# Fitting a minibinder to a PqqD family chaperone

How do you grip a surface that mixes exposed grease with charged side chains and open backbone edges? That is the problem posed by this lasso peptide biosynthesis PqqD family chaperone from Parasphingorhabdus sp. Covering nonpolar groups can pay, but polar groups stripped of water need new partners.

Target: MTTTPMIDDKSRFVRSPDLVASELEGEVVLLSVESSHFYNLNRIGSRIWDLLDQPLSIPEICRELMAQFNVSPTDCESEVRQFIEKMLDQGLFRLA

Starting minibinder: SKKLSLEEKKERQKEFLKIAFAKLKKEVEELFPDDPKLRERLLKDTDKGLELALEKVENAEDLPEYEDEYRPPGGSQVIIHNP

Folding the sequences together gives this model.
């Protein structure tokens, strides 16, 4: 187990500040001003980006995705968790 | 039906990136009105980022088919090294 706090179902996430964004056809391209890294999120990742203009937990994100797409709760939670972890590592999302 | 070849998917993705990065440059041009050094750096980085993103698409061995179908959330990253 690492010394870094583990993400759980009560953890809430939000977009990191100081990103420049453009959106085209439901996909977002992001620039981190601090790092000059660029990210092109796919449509589902871009939907999560949109949702996280306010703090949400993984179960809340999954509820929104399942209302819009045909995906099982177990697959949704697993895939969103992996994505959230990657976005935290890249500095695109933060713990609220 | 609507199945695209890999080369057609690459062309679609390259066109998407060119337009999306042009929009991103416009956002950068309108931000930081009092910091022209930062704006100039970000514009240069955006041009280089597009170049690298297009190269990544050109070298891809697979690309997604449909935008309306659920796929695991994800994306591509392009890193421009900071000195």
């Amino acid at each position: 187990m690492t010394t870094t706090p583990m993400i759980d179902d009560k953890s809430r996430f939000v977009r990191s500040p100081d990103l420049v964004a453009s959106e085209l056809e439901g996909e977002v391209v992001l620039l981190s001003v601090e790092s000059s890294h660029f990210y092109n999120l796919n449509r589902i990742g871009s939907r999560i980006w949109d949702l996280l203009d306010q703090p949400l937990s993984i179960p809340e994100i999954c509820r929104e995705l399942m209302a819009q797409f045909n995906v099982s709760p177990t697959d949704c939670e697993s895939e969103v968790r992996q994505f959230i972890e990657k976005m935290l590592d890249q500095g695109l999302f933060r713990l609220a | 039906s609507k199945k695209l070849s890999l080369e057609e998917k690459k062309e679609r993705q390259k066109e998407f990136l060119k337009i999306a990065f042009a929009k991103l440059k416009k956002e950068v041009e309108e931000l930081f009105p009092d910091d022209p050094k930062l704006r100039e750096r970000l514009l240069k980085d955006t041009d280089k980022g597009l170049e690298l993103a297009l190269e990544k698409v050109e070298n891809a061995e697979d690309l997604p088919e449909y935008e309306d179908e659920y796929r695991p959330p994800g994306g591509s990253q392009v890193i421009i090294h900071n000195p």

Every structure and binding effect here is a computational prediction, not a measurement.

The 83-residue binder starts with two helices against the target's strands, while its tail reaches the target's helices and pairs with a strand. A script picks the swaps, always in the binder, and each mutant is built on and compared with the incumbent, the best design so far.

## Leu24Val + Arg41Lys

Binder Leu24, in the first helix, rests on target Val20, Ala21, Ser22, Leu31 and Phe38. Arg41, in the second, hydrogen-bonds to target Ser36 and the Val33 backbone. Will smaller relatives do?

Prediction: The modelled interaction gets weaker. Val24 reaches only target Val29 and Leu31, and Lys41 keeps just the Ser36 bond. Either loss could be responsible.

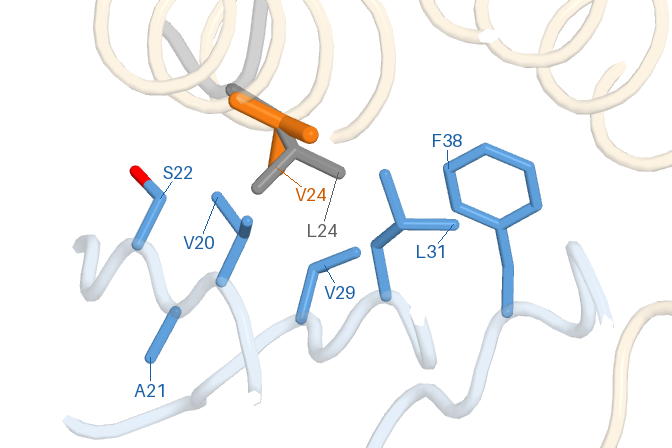
Leu24Val near target Val20, Leu31 and Phe38, with the old side chain gray, the new one orange and target residues blue. Each close-up shows one of several predicted models, with close polar atoms joined by dashes; the text follows the consensus of the predictions, so the two can differ.

## Leu17His + Leu31Val

In the binder, helical Leu17 grazes target Asn40, and loop residue Leu31 leans on target Val20. What happens when both change?

Prediction: The pair is harmless in the model, but the incumbent stays. His17 still only grazes Asn40. Val31 lets go of Val20, which binder Phe32 picks up, perhaps compensating.

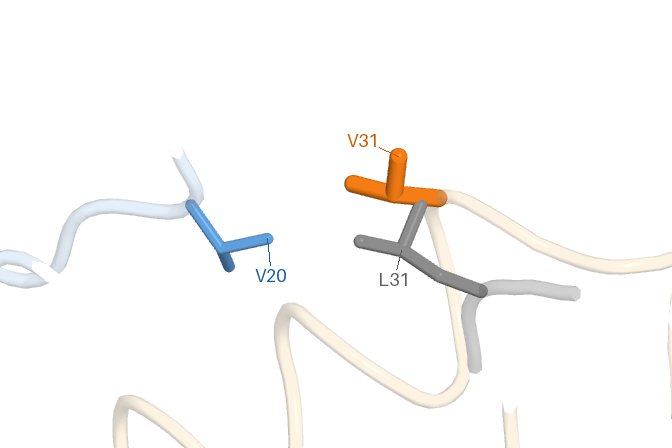
Leu31Val beside target Val20.

## Phe16Asn + Leu38Tyr

Phe16, in the first helix, covers target Leu24, Glu27 and Val29. Leu38, in the second, touches target Val33. Can more polar residues serve?

Prediction: The modelled interaction gets much weaker. Tyr38 bonds to the Val33 backbone, but Asn16 retains only target Leu24, and binder Ala20 leaves Val29. Lost nonpolar cover is a plausible cause.

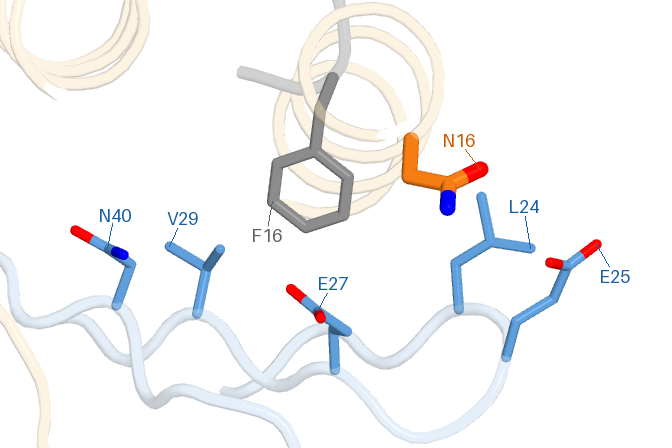
Phe16Asn with target Leu24, Glu27 and Val29.

## Leu17Tyr + Pro72Phe

Leu17 hardly reaches target Asn40. Pro72, in the tail loop, touches target Glu79 and makes a backbone hydrogen bond to Asn42. How do two aromatic rings fare?

Prediction: They are helpful in the model, and this mutant becomes the incumbent. Tyr17 lies against Asn40 and hydrogen-bonds to it, replacing binder Gln13 as its partner. Phe72 settles among target Ile44, Val71, Cys76, Glu79 and Val80, a largely nonpolar pocket that should suit a ring. The credit cannot be divided.

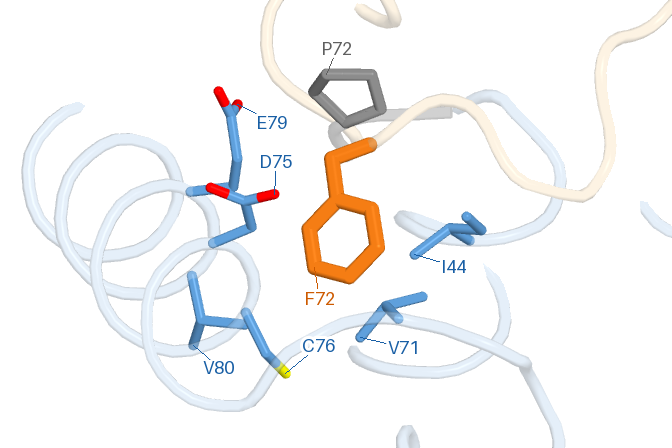
Pro72Phe among target Ile44, Val71, Cys76, Glu79 and Val80.

## Phe16Leu + Ile19Pro

Phe16 spans target Leu24, Glu27 and Val29, while Ile19, a turn along the helix, also touches that leucine. What do leucine and proline make of this patch?

Prediction: This pair is predicted to be very harmful. Both still touch target Leu24, but Leu16 misses Val29. Proline also lacks the amide hydrogen a helix relies on, so distortion may contribute.

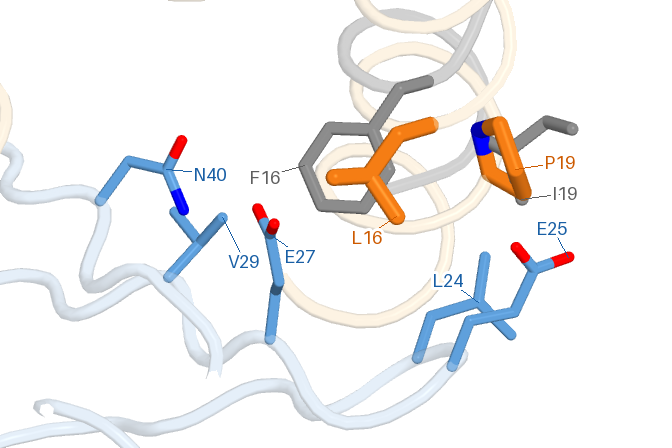
Phe16Leu and Ile19Pro near target Leu24, Glu27 and Val29.

## Gln13Leu + Phe16Leu

Gln13, in the first helix, now only brushes target Asn40, and Phe16 covers target Leu24, Glu27 and Val29. Do two leucines fit?

Prediction: Modelled binding weakens sharply. Leu13 finds no lasting partner, and Leu16 merely skims target Leu24 and Glu27. Nonpolar character seems of little use without close contact.

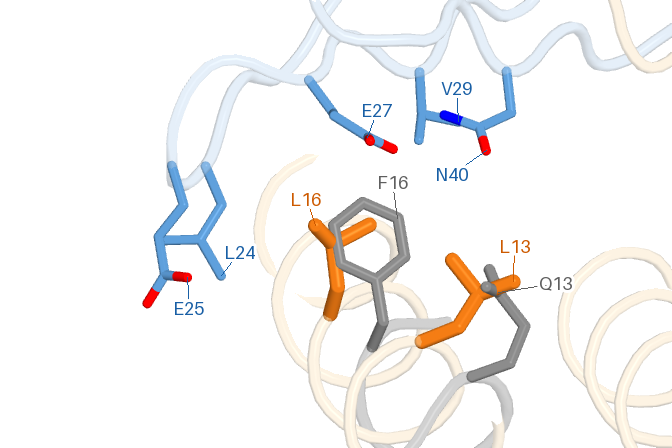
Gln13Leu and Phe16Leu near target Leu24, Glu27 and Asn40.

## Phe16Met + Asp45Asn

Phe16 lies across target Leu24, Glu27 and Val29. Asp45, in the second helix, touches and hydrogen-bonds to target Ser36. Can a flexible chain and a neutral amide stand in?

Prediction: The modelled interaction is far weaker. Asn45 preserves the hydrogen bond, but Met16 holds only target Leu24. Methionine may cover less than the flat ring, though the lost charge could matter too.

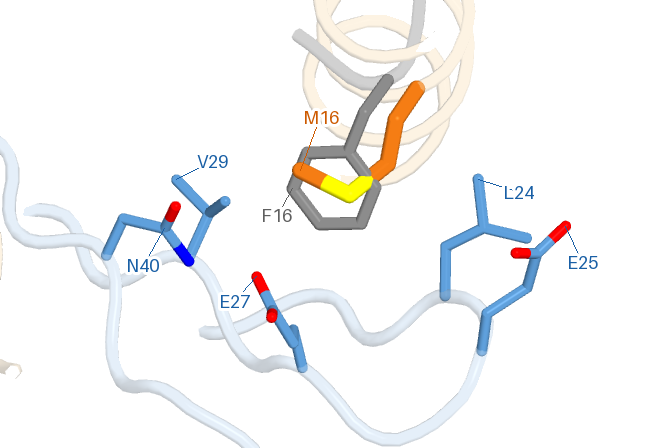
Phe16Met with target Leu24, Glu27 and Val29.

## Phe16Tyr + His81Ile

Phe16 meets target Leu24, Glu27 and Val29 without hydrogen bonding. His81, near the tail's end, touches and bonds to target His37. What follows from adding a hydroxyl to one and making the other nonpolar?

Prediction: The modelled interaction gets stronger, giving a new incumbent that also keeps Tyr17 and Phe72. Tyr16 lies on target Leu24 and Glu25 and hydrogen-bonds to the backbone of Leu24 and Glu27. Ile81 touches target Phe38 and Tyr39 and pairs backbones with Phe38, as befits a strand-favoring residue. Binder Tyr17 also gains target Val29. Either swap, or both, may help.

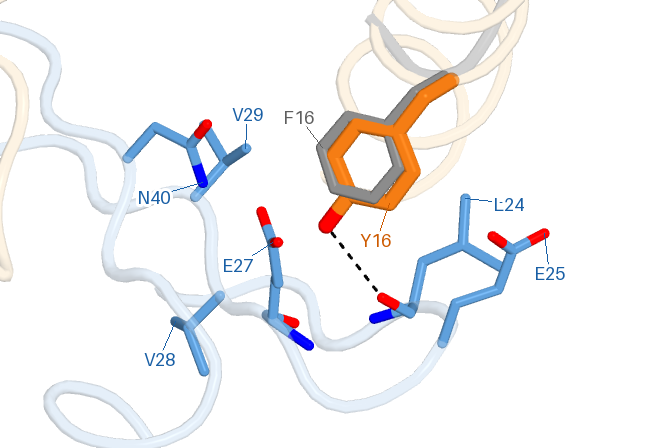
Phe16Tyr with target Leu24, Glu25 and Glu27.

## Tyr16Arg + Phe21Leu

Tyr16 bonds to the backbone of target Leu24 and Glu27. Phe21, on the same helix, covers target Val29 and Phe38. How do a positive charge and a smaller hydrophobe compare?

Prediction: The effect is predicted to be very harmful. Arg16 forms salt bridges with target Glu25 and Glu27, but the backbone bonds go, and both Leu21 and binder Tyr17 miss Val29. Exposed charge pairs apparently cannot repay those losses.

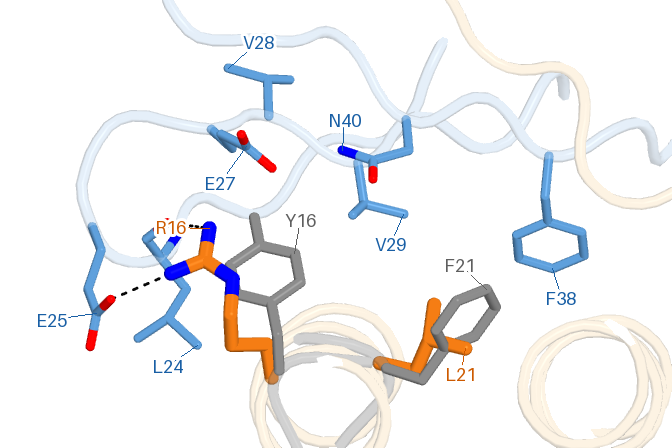
Tyr16Arg and Phe21Leu with target Glu25, Glu27, Val29 and Phe38.

## Ala20Tyr + Phe21Glu

Ala20, in the first helix, makes a backbone hydrogen bond to target Ser22, beside Phe21 on target Val29 and Phe38. Can the ring move one position over, with an acid in its place?

Prediction: Binding gets much weaker in the model. Tyr20 reaches target Glu23, Leu24, Glu27 and Val29, but binder Tyr16 loses its bonds to the target backbone. Glu21 holds nothing steadily, probably because a carboxylate suits this greasy spot poorly.

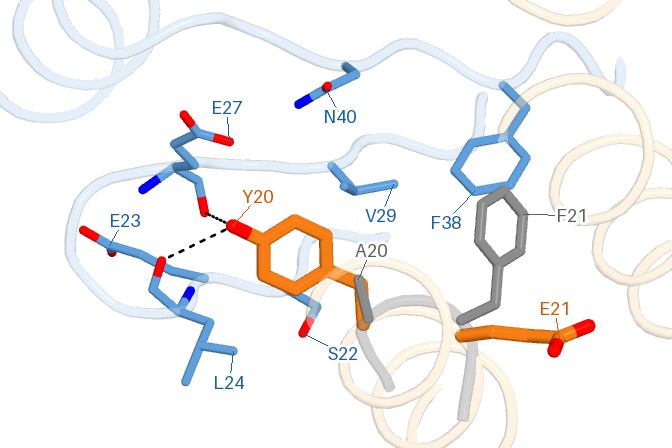
Ala20Tyr and Phe21Glu with target Leu24, Val29 and Phe38.

## Ile81Phe + Asn82Gln

Ile81 sits on target Phe38 and Tyr39, and Asn82 bonds to the backbone of target Ser36 and Phe38. Does the tail take larger side chains?

Prediction: The modelled interaction weakens. Phe81 keeps its backbone pairing but loses Tyr39, and Gln82 bonds to target His37 instead. Its extra methylene may carry the amide past its former partners.

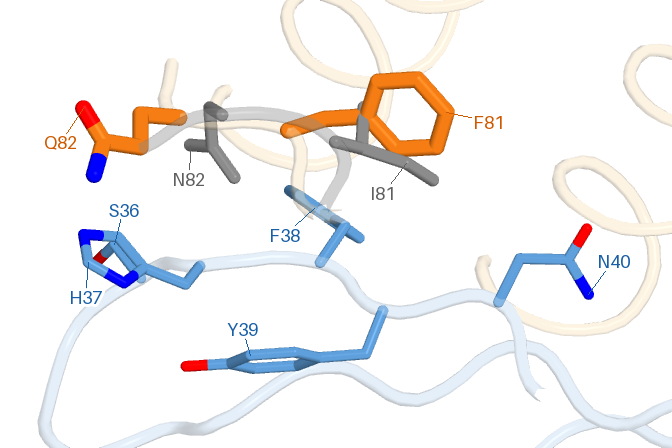
Ile81Phe and Asn82Gln along target Ser36, His37, Phe38 and Tyr39.

## Phe21Arg + Phe72Ile

Phe21 covers target Val29 and Phe38, while Phe72 now nestles among target Ile44, Leu65, Val71, Cys76 and Glu79. Are these rings replaceable?

Prediction: Replacing them is very harmful to modelled binding. Arg21 has no stable contact, and Ile72 falls short of Ile44 and Leu65. Both nonpolar sites look less well filled.

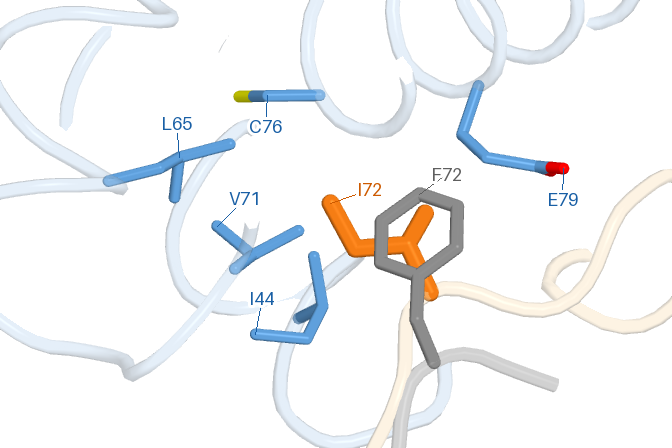
Phe72Ile with target Ile44, Leu65 and Val71, the old binder overlaid on the new pose.

## Val78Ile + Ile81Tyr

Val78, in the binder's strand, fits against target Tyr39, Leu41, Phe83 and Met87. Ile81 pairs with target Phe38. What does added bulk do?

Prediction: It is predicted to be harmful. Ile78 only skims target Phe38, Tyr39 and Asn40, and Tyr81 gives up the pairing to touch His37. Binder Gln77 also loses its backbone pairing with target Asn42, suggesting that the tail has slipped.

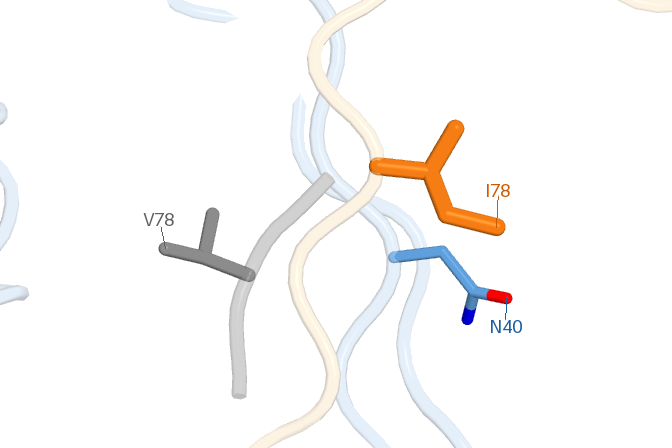
Val78Ile near target Asn40, the old binder overlaid on the new pose.

## Phe21Tyr + Val28Ala

Phe21 rests on target Val29 and Phe38, and binder Val28, further along the helix, brushes target Val20 and Leu31. How much do a hydroxyl and a trimmed side chain matter?

Prediction: The modelled interaction gets far weaker. Tyr21 keeps both partners and Ala28 touches Val20. Some packing disappears elsewhere, including binder Tyr17 on target Val29, but the contacts do not explain so large a drop.

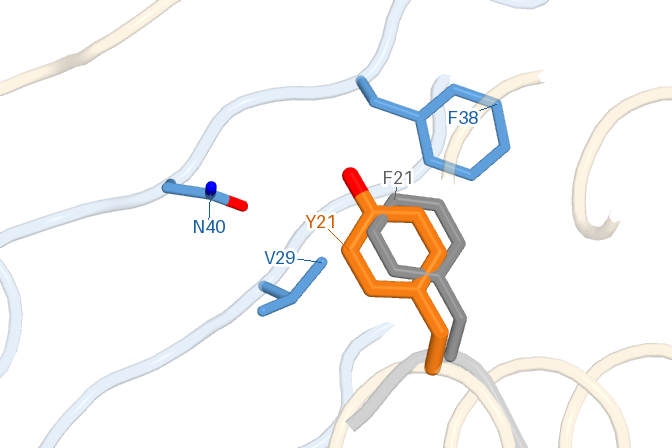
Phe21Tyr with target Val29 and Phe38.

## Tyr16Glu + Leu31Val

Tyr16 lies on target Leu24 and Glu25 and bonds to the nearby backbone, while binder Leu31 touches target Val20. Do an acid and a shorter hydrophobe suit them?

Prediction: This combination is predicted to be harmful. Glu16 keeps only target Leu24, and Val31 loses its contact. Since Leu31Val was tolerated in an earlier pair, suspicion falls on Glu16, which loses the backbone bonds and brings negative charge near target Glu25 and Glu27.

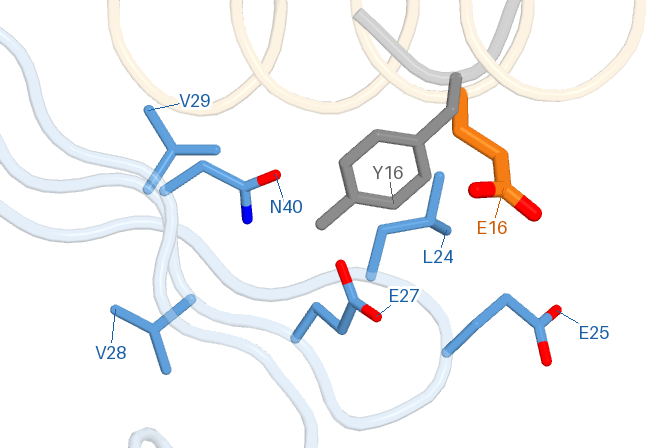
Tyr16Glu with target Leu24, Glu25 and Glu27.

## Tyr16Leu + Gln77Phe

Tyr16 holds the backbone of target Leu24 and Glu27. Gln77, in the tail loop, hydrogen-bonds to target Asn42 and touches Ile44 and Phe83. What if both turn nonpolar?

Prediction: The pair comes out harmless in the model, and the incumbent stays. Leu16 touches target Leu24 and Glu25 without the hydrogen bonds. Phe77 keeps backbone pairing with Asn42 and adds target Gly45, Ile48 and Glu79. A gain there may offset a loss at position 16, though neither is isolated.

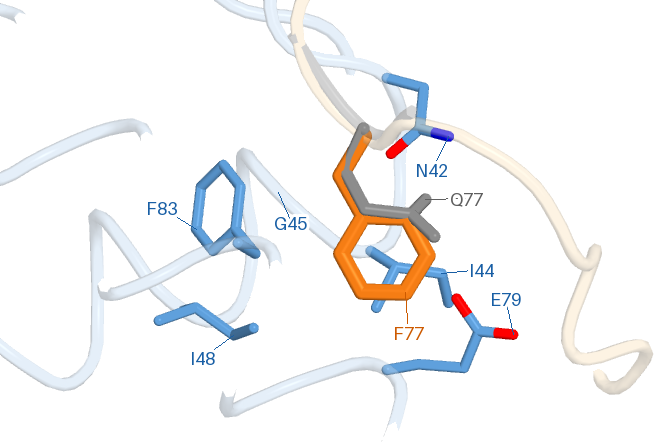
Gln77Phe among target Asn42, Ile44, Ile48 and Phe83.

## Tyr70Phe + Pro73Asp

In the tail loop, Tyr70 grazes target Phe69 and Asn70, and Pro73 grazes target Glu79. Do such light contacts leave room for change?

Prediction: Modelled binding gets weaker. Phe70 gains packing against target Ile44, Phe69 and Val71, but binder Gln77 loses backbone pairing with target Asn42. Asp73, still near Glu79, may add repulsion or loosen a loop that proline stiffened.

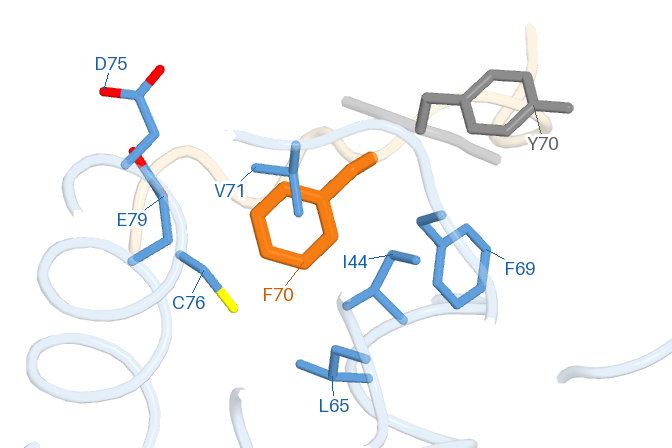
Tyr70Phe with target Ile44, Phe69 and Val71, the old binder overlaid on the new pose.

## Tyr16His + Phe21Leu

Tyr16 bonds to the backbone of target Leu24 and Glu27, and Phe21 covers target Val29 and Phe38. Will a smaller ring and a leucine suffice?

Prediction: The swaps are very harmful in the model. His16 keeps only target Leu24, Leu21 keeps only Phe38, and binder Tyr17 loses target Val29 and its bond to Asn40. Shorter reach probably leaves the helix poorly seated.

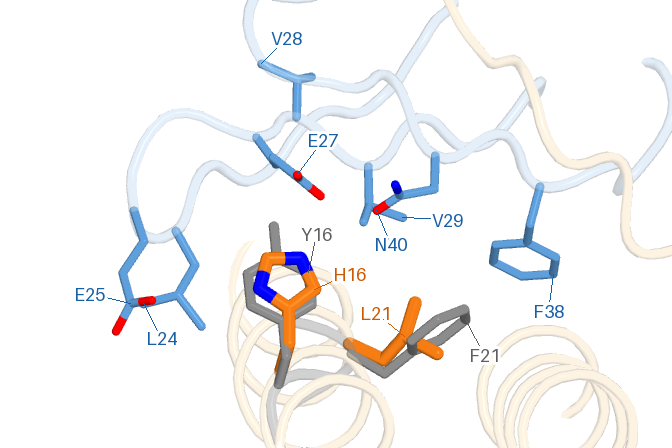
Tyr16His and Phe21Leu with target Leu24, Val29 and Phe38.

## What this target wants

The best design carries Phe16Tyr + Leu17Tyr + Pro72Phe + His81Ile. Its predicted binding is far stronger than the starting design's, and its interface is modelled with confidence.

Final sequence: SKKLSLEEKKERQKEYYKIAFAKLKKEVEELFPDDPKLRERLLKDTDKGLELALEKVENAEDLPEYEDEYRFPGGSQVIIINP

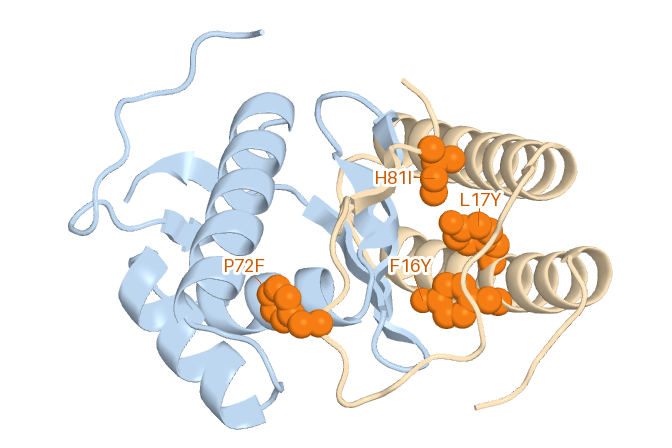
The final complex, with the target pale blue, the binder pale orange and side chains changed from the start as orange spheres.

Because the swaps came in pairs, advice on single positions is inference. On the binder's first helix, the predictions favor tyrosines that both pack and hydrogen-bond: Tyr16 at the backbone of target Leu24 and Glu27, and Tyr17 at target Asn40. Leucine at 16 held level only alongside Phe77. Binder Phe21 and Leu24 supply nonpolar cover around target Phe38, and every mutant that replaced Phe21 had much weaker predicted binding.

In the binder's tail, the predictions favor a large nonpolar ring at 72 for the pocket by target Ile44 and Leu65. They also favor compact, branched Val78 and Ile81, a short amide at 82, and intact backbone pairing with target Phe38, Asn40 and Asn42.

They argue against charge at binder positions 16 and 21, proline within the first helix, acids beside the target's glutamates, and extra bulk at 78 and 81. Above all, they discourage buying a new contact at the cost of established packing or backbone hydrogen bonds.